Optimising a nanobody against an L7Ae-like ribosomal protein, one mutant at a time

The target is a 50S ribosomal protein L7ae-like protein from Oscillospiraceae, and the chain used here may be only one domain of it. Proteins of the L7Ae family are best known for binding RNA. The binder is a nanobody of 118 residues. All the structures and binding effects below are computed estimates, and only experiments could confirm them.

Target sequence: MEDTHSLHPRVTGLRQTQKAVAKGLAARVYLACDADPALTEPLAQLCRQAGIPVEQGITMSRLGQACRIDVGCAAAAELKPQ

Starting nanobody: QVQLVESGGGLVQAGGSLRLSCAASGSTDSIYAMGWYRQAPGKERELVAAILTIGGPTYYADSVKGRFTISRDNAKNTVYLQMNSLKPEDTAVYYCAAYDDDSTPPYWGQGTQVTVSS

Modelled complex:
């Protein structure tokens, strides 16, 4: 069985991911490799400054599928446990 | 829909400065990011700088770091590109872009010409 937590991050979308990172709630961030860099690079830099692992090997289509949404997804975050 | 209006381009001597503005209007509440691209003749359009609307994280291309600054005013519908220490290789048409959600193509402005003479 696939681990749905690792493929269904607690938050999805650029806005929600950015908020989670800014609040120190993100444990790991996924940024789609085929998204426009204007969307993802500022967030990647924020993650690097905060020491948050970033995974960038997934496409928007596959990230959307992993998050169980009907559209492509440029960013998602796994949240820290409690 | 979002409409973008750029201004501030022009002719400037090397070492000089220009400030570009991009005003967004229309359905602007969902804008996630705004940025500046440039395209010189015979070259591909390249990202110059970007800024997120929440918290204001920025990104700069290596070729402009330390010389260009992107900012967003408190009205949150306008972004600026302050371009200092301009070089002839900065000559290009500069385009504003705005992104409202993960999957949408960006909205583009019409472009403003920047020409840096030596």
């Amino acid at each position: 069985m696939e681990d749905t937590h690792s493929l269904h991050p607690r938050v999805t979308g650029l806005r929600q991911t950015q908020k989670a990172v800014a609040k120190g709630l993100a444990a790991r961030v996924y940024l789609a490799c085929d998204a426009d860099p204007a969307l993802t690079e500022p967030l990647a830099q924020l993650c690097r400054q905060a020491g948050i692992p970033v995974e960038q090997g997934i496409t928007m289509s596959r990230l959307g599928q992993a998050c169980r949404i009907d559209v492509g997804c440029a960013a998602a975050a796994e949240l820290k446990p409690q | 829909q979002v409409q973008l209006v750029e201004s501030g381009g022009g002719l400037v001597q090397a070492g000089g400065s220009l400030r570009l503005s991009c005003a967004a209007s229309g359905s602007t509440d969902s804008i996630y990011a705004m940025g500046w691209y440039r395209q010189a003749p015979g070259k591909e359009r390249e990202l110059v700088a970007a800024i997120l609307t929440i918290g204001g994280p920025t990104y700069y291309a290596d070729s402009v770091k330390g010389r260009f600054t992107i900012s967003r005013d408190n009205a949150k519908n306008t972004v600026y590109l302050q371009m200092n220490s301009l070089k002839p290789e900065d000559t290009a048409v500069y385009y504003c872009a705005a992104y409202d959600d993960d999957s949408t193509p960006p909205y583009w402005g019409q472009g403003t010409q920047v020409t840096v003479s030596s």

Residues are numbered sequentially along each chain as shown. The site is mostly helical. One stretch offers the target's Leu14, Arg15 and Gln18; another runs from Pro37 to Gln49, with Asp36 in the loop just before it. The surface is largely greasy (Leu14, Ala38, Leu39, Pro42, Leu46), with charges at Asp36, Arg15 and Glu41. In the starting model, the binder's Tyr32 (CDR1) lay against Leu14, Arg15 and Leu39. Its Leu52, Pro57 and Tyr59 (CDR2) met Pro42, while Tyr99 and Asp102 (CDR3) reached Asp36 and Leu14. Each mutant below was built on the working design, meaning the best one so far.

The first mutant was Y59K, in CDR2. It is predicted to weaken binding, so the working design stayed as it was. The binder's Tyr59 had rested on the target's Glu41 and Pro42; with lysine, the model gave no clear placement. Lysine could in principle attract Glu41, but losing the aromatic ring beside Pro42 probably cost more.

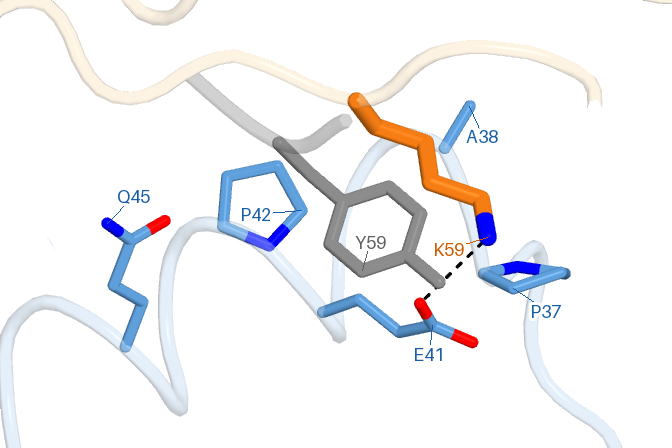
Close-up of Y59K, with the target's Pro37, Ala38, Glu41, Pro42 and Gln45; old side chain gray, new one orange, target residues blue. Dashes in these pictures mark polar contacts in a single prediction; only those that persist from model to model count as bonds in the text.

Next came I31V + L52N + S103K, touching all three CDRs. In silico this mutant underperformed the working design by a wide margin and was dropped. Ile31 and Ser103 had made only slight contact with the target, whereas Leu52 sat on Pro42. No reliable pose emerged. Polar asparagine is a poor match for Pro42, which may have contributed, but the three changes were not separated.

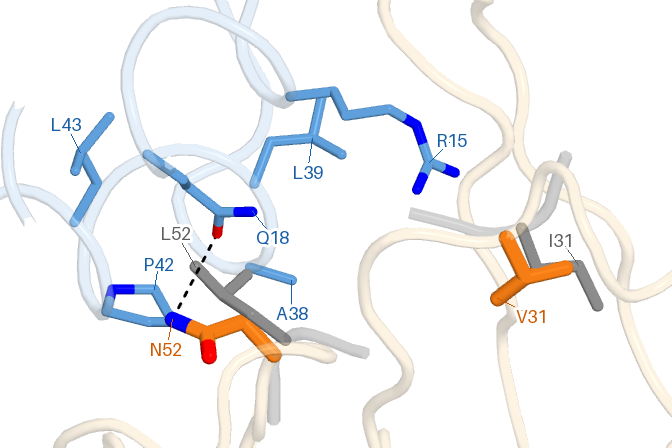
Close-up of L52N and I31V, with the target's Arg15, Gln18, Ala38, Leu39, Pro42 and Leu43.

L52M tested the same CDR2 position alone. It too is expected to reduce affinity, and it was not kept. Oddly, the contact list grew: the binder's Met52 touched the target's Gln18, Pro42 and Leu43, where Leu52 had touched only Pro42, and the backbone of the binder's Asp100 gained a hydrogen bond to Arg15. The contacts do not explain the result.

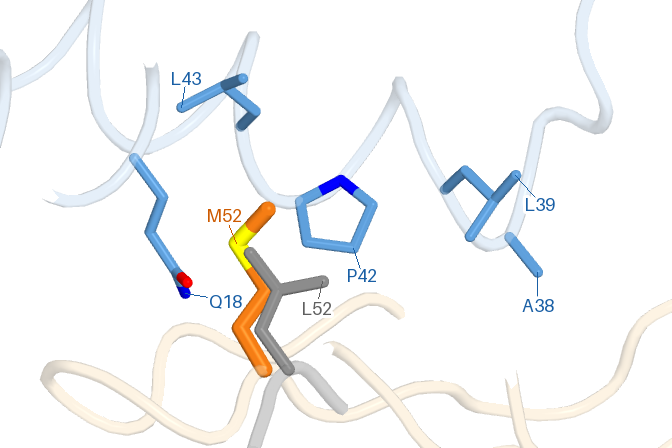
Close-up of L52M, with the target's Gln18, Ala38, Leu39, Pro42 and Leu43.

Y59R returned to the Tyr59 position with another positive charge. The prediction was again weaker binding, and the working design did not change. As with lysine, the modelled interface was too uncertain to read. Both results fit the idea that an aromatic ring matters more here than a charge facing the target's Glu41.

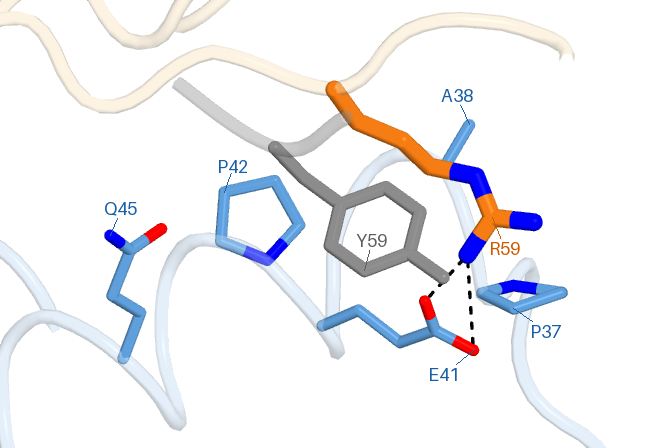
Close-up of Y59R, with the target's Pro37, Ala38, Glu41, Pro42 and Gln45.

Y99G, in CDR3, removed a whole side chain. This mutant is predicted to strengthen binding, and it became the working design. That is surprising on paper, since Tyr99 had hydrogen-bonded to the target's Asp36 and covered Ala38 and Leu39, and the binder's Asp102 also lost its contacts with Leu14 and Ala74. In exchange, the binder's Ala33 reached Leu39, Leu47 reached Glu41, and Tyr37 hydrogen-bonded to the backbone of Ala38. Perhaps the bulky tyrosine had been keeping these neighbours away.

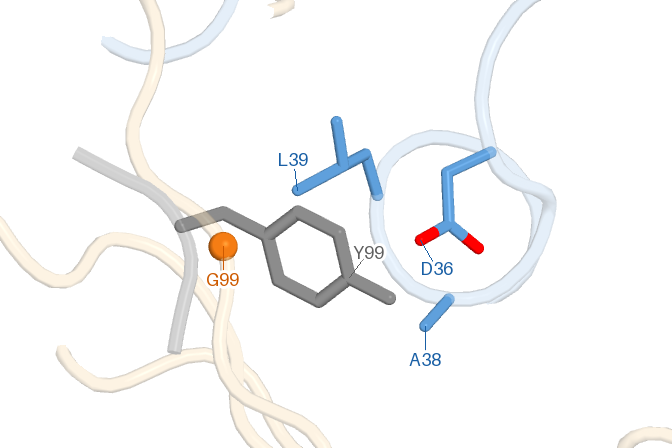
Close-up of Y99G, with the target's Asp36, Ala38 and Leu39.

L52Q + P57K + D101K changed two CDR2 positions and one in CDR3. It fell far behind in silico, and the working design was retained. Before the change, the binder's Leu52 lay on Gln18 and Pro42, Pro57 made only light contact, and Asp101 sat against Leu14 and Arg15. The mutant had no trustworthy pose. Placing a lysine near the target's Arg15 sets like charges against each other, a plausible part of the loss, though the blame cannot be divided.

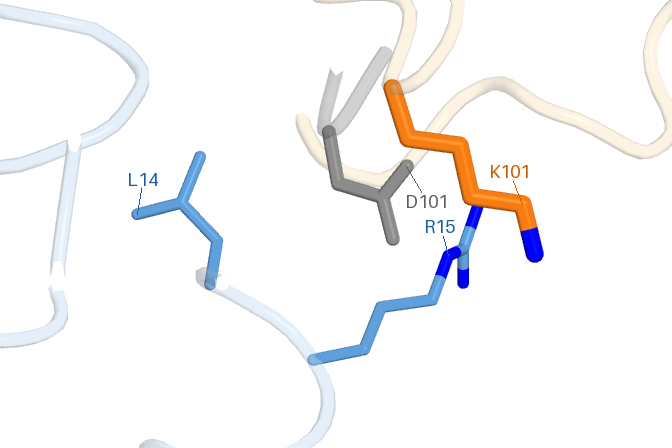
Close-up of D101K, laid onto the earlier design's pose, with the target's Leu14 and Arg15.

Y32F, in CDR1, removed a single hydroxyl group. It is expected to enhance affinity and was carried forward as the new working design. The ring kept its contacts with the target's Leu14, Arg15 and Leu39 and added Gln18, while the binder's Asp101 lost its contact with Leu14. The tyrosine hydroxyl had made no hydrogen bond to the target, so a less polar ring probably suits this greasy patch better.

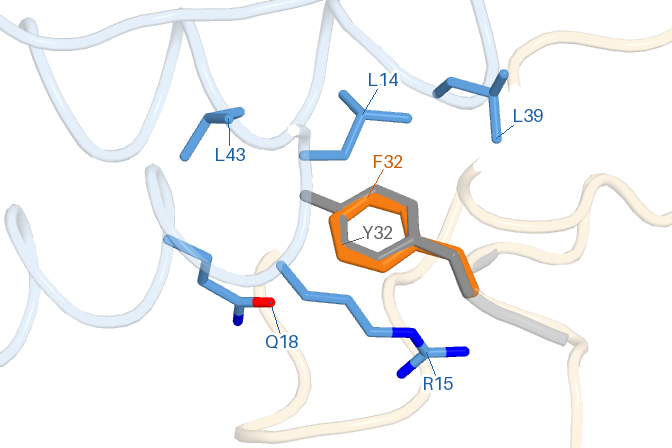
Close-up of Y32F, with the target's Leu14, Arg15, Gln18, Leu39 and Leu43.

A50E + D101E + S103D added acidic groups. Predicted binding dropped sharply, and the mutant was rejected. The binder's Ala50 had been tucked against Ala38 and Pro42, Asp101 had formed a salt bridge with Arg15, and Ser103 had no steady contact. The model could no longer place the interface with confidence. A charged glutamate at position 50 would sit badly on those greasy residues, but this mutant alone cannot show which change did the damage.

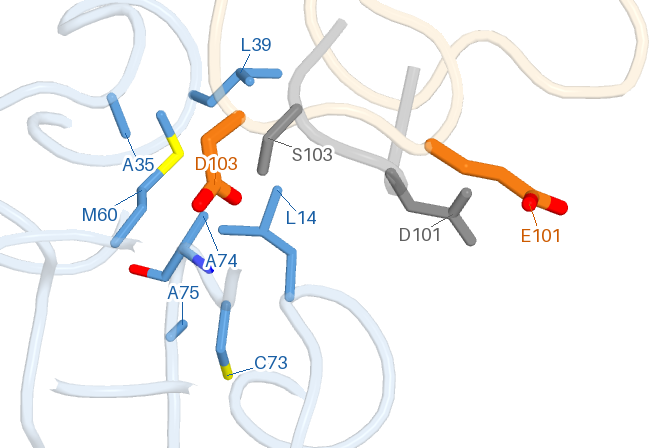
Close-up of D101E and S103D, laid onto the earlier design's pose, with the target's Leu14, Ala35, Leu39, Met60, Cys73, Ala74 and Ala75.

D101E was then tried by itself. It is predicted to bind about as well as the working design, which was left unchanged. The binder's Glu101 kept the salt bridge with the target's Arg15, as expected from a side chain of the same charge. Around it, Thr53 gained a hydrogen bond to Arg15 and Ile54 a packing contact, while the backbone hydrogen bond from Ser30 to Arg15 was lost.

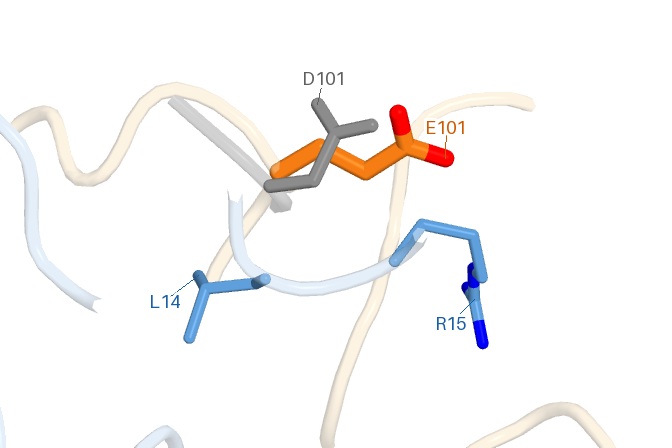
Close-up of D101E, with the target's Leu14 and Arg15.

P57T, at the edge of CDR2, also came out level with the working design in silico, so it was not adopted. The binder's Pro57 had touched the target's Leu46; Thr57 kept that contact and added Gln45. The extra contact seems to have been worth little by itself.

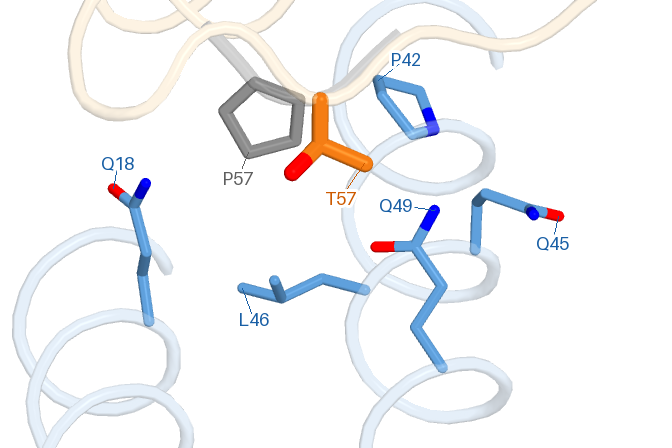
Close-up of P57T, with the target's Pro42, Gln18, Gln45, Leu46 and Gln49.

F32Y + Y59F + G99A is predicted to weaken binding severely, and it was discarded. Yet most contacts survived. The binder's Tyr32 still covered Leu14, Arg15 and Leu39 and now hydrogen-bonded to Gln18, Phe59 stayed on Glu41 and Pro42, and Ala99 sat more firmly on Leu39. Nothing in these contacts accounts for so large a drop, and the three changes cannot be told apart.

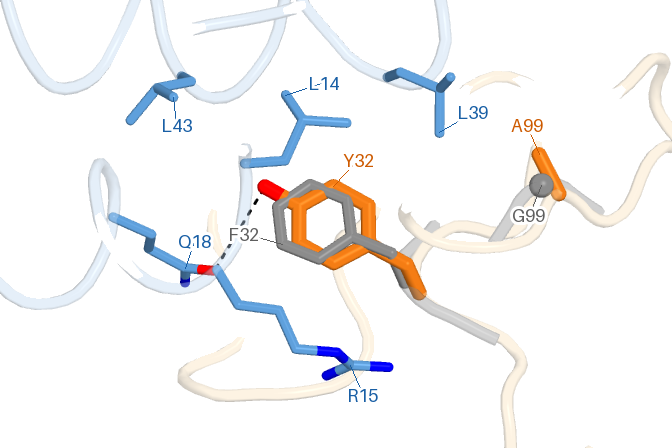
Close-up of F32Y and G99A, with the target's Leu14, Arg15, Gln18, Leu39 and Leu43.

F32Y + P57A + G99H underperformed as well, though less drastically, and the working design stood. The binder's Tyr32 hydrogen-bonded to the backbone of Leu39, Ala57 kept Leu46, and His99 covered Ala38 and Leu39. Meanwhile Ala33 lost Leu39, Leu47 lost Glu41 and Ala50 lost Pro42. The larger side chain at 99 may have displaced these neighbours, the reverse of what Y99G appeared to do.

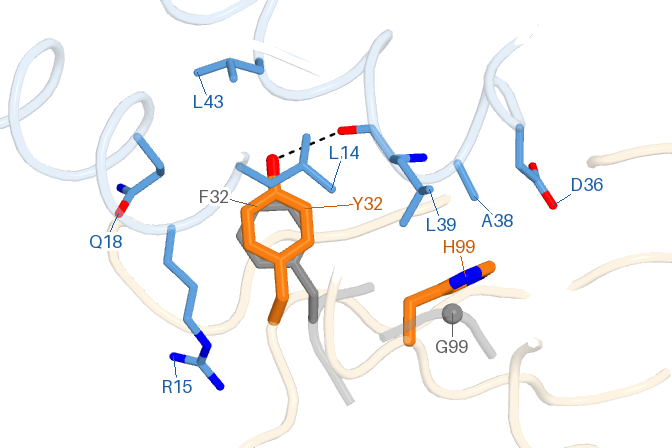
Close-up of F32Y and G99H, with the target's Leu14, Arg15, Gln18, Asp36, Ala38, Leu39 and Leu43.

P57T + D101E + P106L combined two changes already seen with a new one in CDR3. It outperformed the working design in silico and replaced it. The binder's Thr57 touched Gln45 and Leu46, and Glu101 held its salt bridge with Arg15. Leu106 now lay on Asp36 and Leu39, where Pro106 had made only slight contact with Asp36. Two hydrogen bonds were lost, from Ser30 to Arg15 and from Tyr37 to Asp36. Since P57T and D101E were each neutral alone, P106L is the likeliest source of the gain, but it was never tested singly.

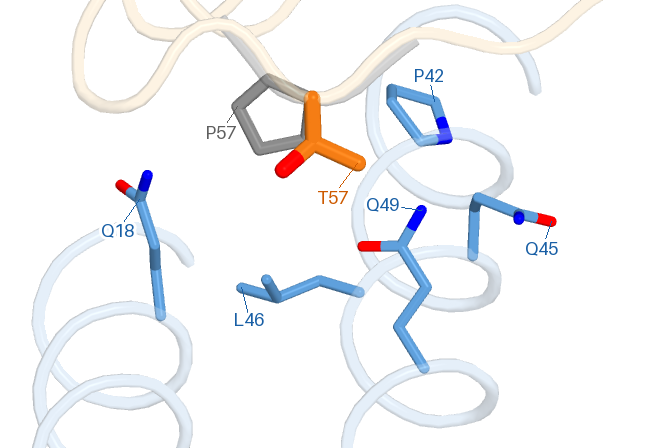
Close-up of P57T, with the target's Gln18, Pro42, Gln45, Leu46 and Gln49.

F32L replaced the CDR1 ring with a branched aliphatic chain. A large loss of affinity is predicted, and the change was not kept. The binder's Leu32 still met Leu14 and Arg15 but no longer touched Gln18 or Leu39. The backbone hydrogen bond from Ile31 to Arg15 also vanished, and Glu101 shifted towards Gly13 and Leu14. Greasiness alone seems not to be enough; the aromatic ring covers more.

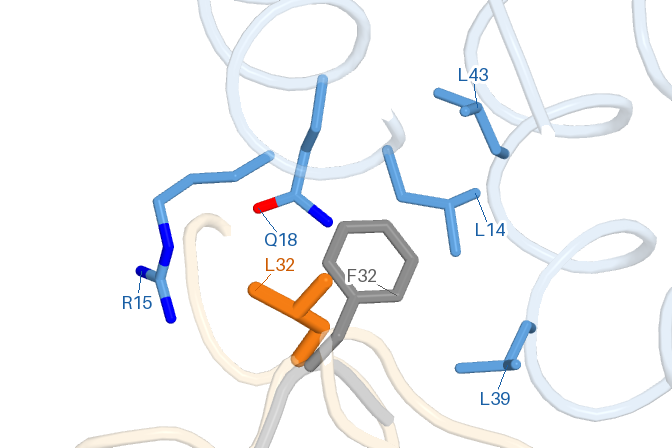
Close-up of F32L, with the target's Leu14, Arg15, Gln18, Leu39 and Leu43.

F32S went further, to a small polar side chain. It too is predicted to bind far more weakly, leaving the working design in place. No dependable pose was found. Serine is too small and too polar to replace the ring over the target's Leu14 and Leu39, which probably explains the loss.

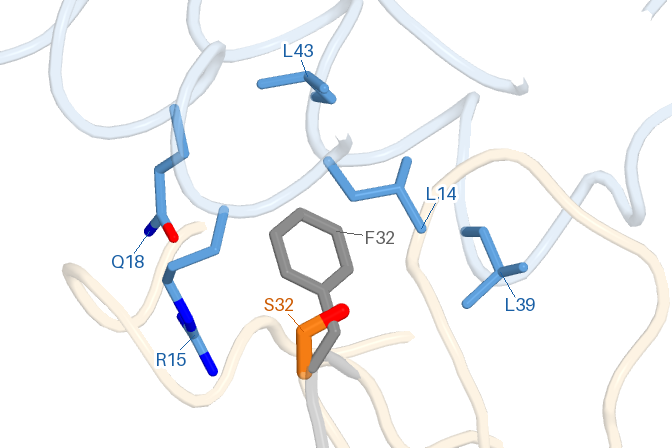
Close-up of F32S, laid onto the earlier design's pose, with the target's Leu14, Arg15, Gln18, Leu39 and Leu43.

F32Y + L52V + G99N altered one position in each CDR. It ranked far below the working design in silico and was set aside. The binder's Phe32 and Leu52 had both been in firm contact with the target, and Gly99 had only grazed Leu39. With no clear pose for the mutant, the contacts cannot say which change mattered.

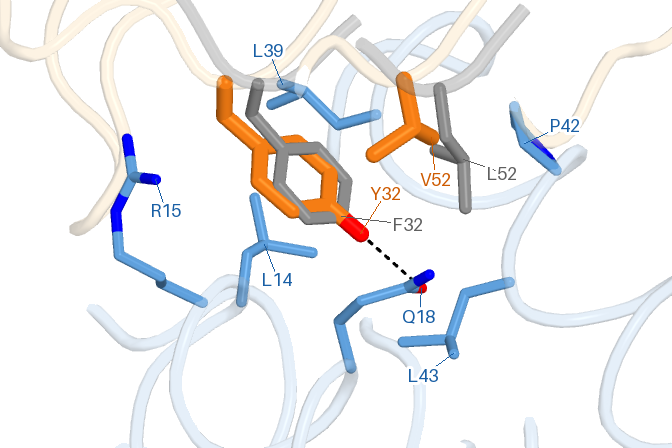
Close-up of F32Y and L52V, with the target's Leu14, Arg15, Gln18, Leu39, Pro42 and Leu43.

The best design overall was therefore the P57T + D101E + P106L mutant, which also carries Y99G and Y32F. It is predicted to bind far more strongly than the starting nanobody.

Final nanobody: QVQLVESGGGLVQAGGSLRLSCAASGSTDSIFAMGWYRQAPGKERELVAAILTIGGTTYYADSVKGRFTISRDNAKNTVYLQMNSLKPEDTAVYYCAAGDEDSTPLYWGQGTQVTVSS

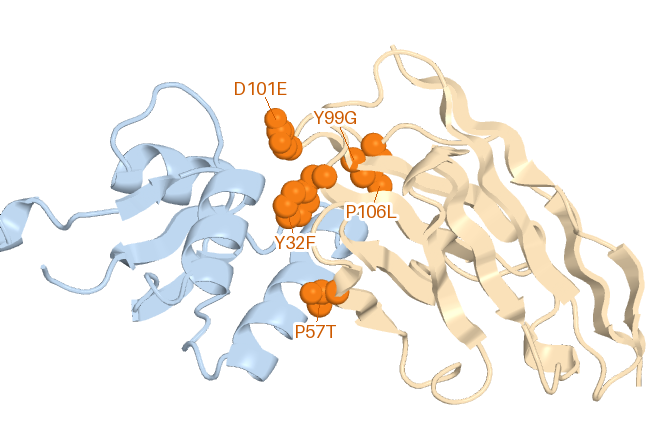
The whole final complex, target pale blue and binder pale orange, with the side chains that differ from the start as orange spheres.

What does this target want from a binder? The predictions favor an aromatic, preferably phenylalanine, at position 32, over the target's Leu14, Arg15, Gln18 and Leu39. Leucine and serine there each did much worse alone, and tyrosine was weaker than phenylalanine. At 59 they favor keeping tyrosine against Glu41 and Pro42, and avoiding lysine or arginine. At 52, leucine is the safest choice: methionine lost alone, and asparagine, glutamine and valine appeared only in failed combinations. Glycine suits 99 better than tyrosine, and the mutants with alanine, histidine or asparagine there all lost, though always alongside other changes. Position 101 wants a negative charge facing Arg15, with aspartate and glutamate about equal; lysine is best avoided, though it was tested only in combination. Position 57 is tolerant, with proline and threonine level. Leucine at 106 looks helpful over Asp36 and Leu39, and a small, uncharged residue at 50 seems wise beside Ala38 and Pro42, but neither was isolated. Broadly, the predictions favor greasy and aromatic side chains on the helices, one acidic group for Arg15, and little bulk at 99.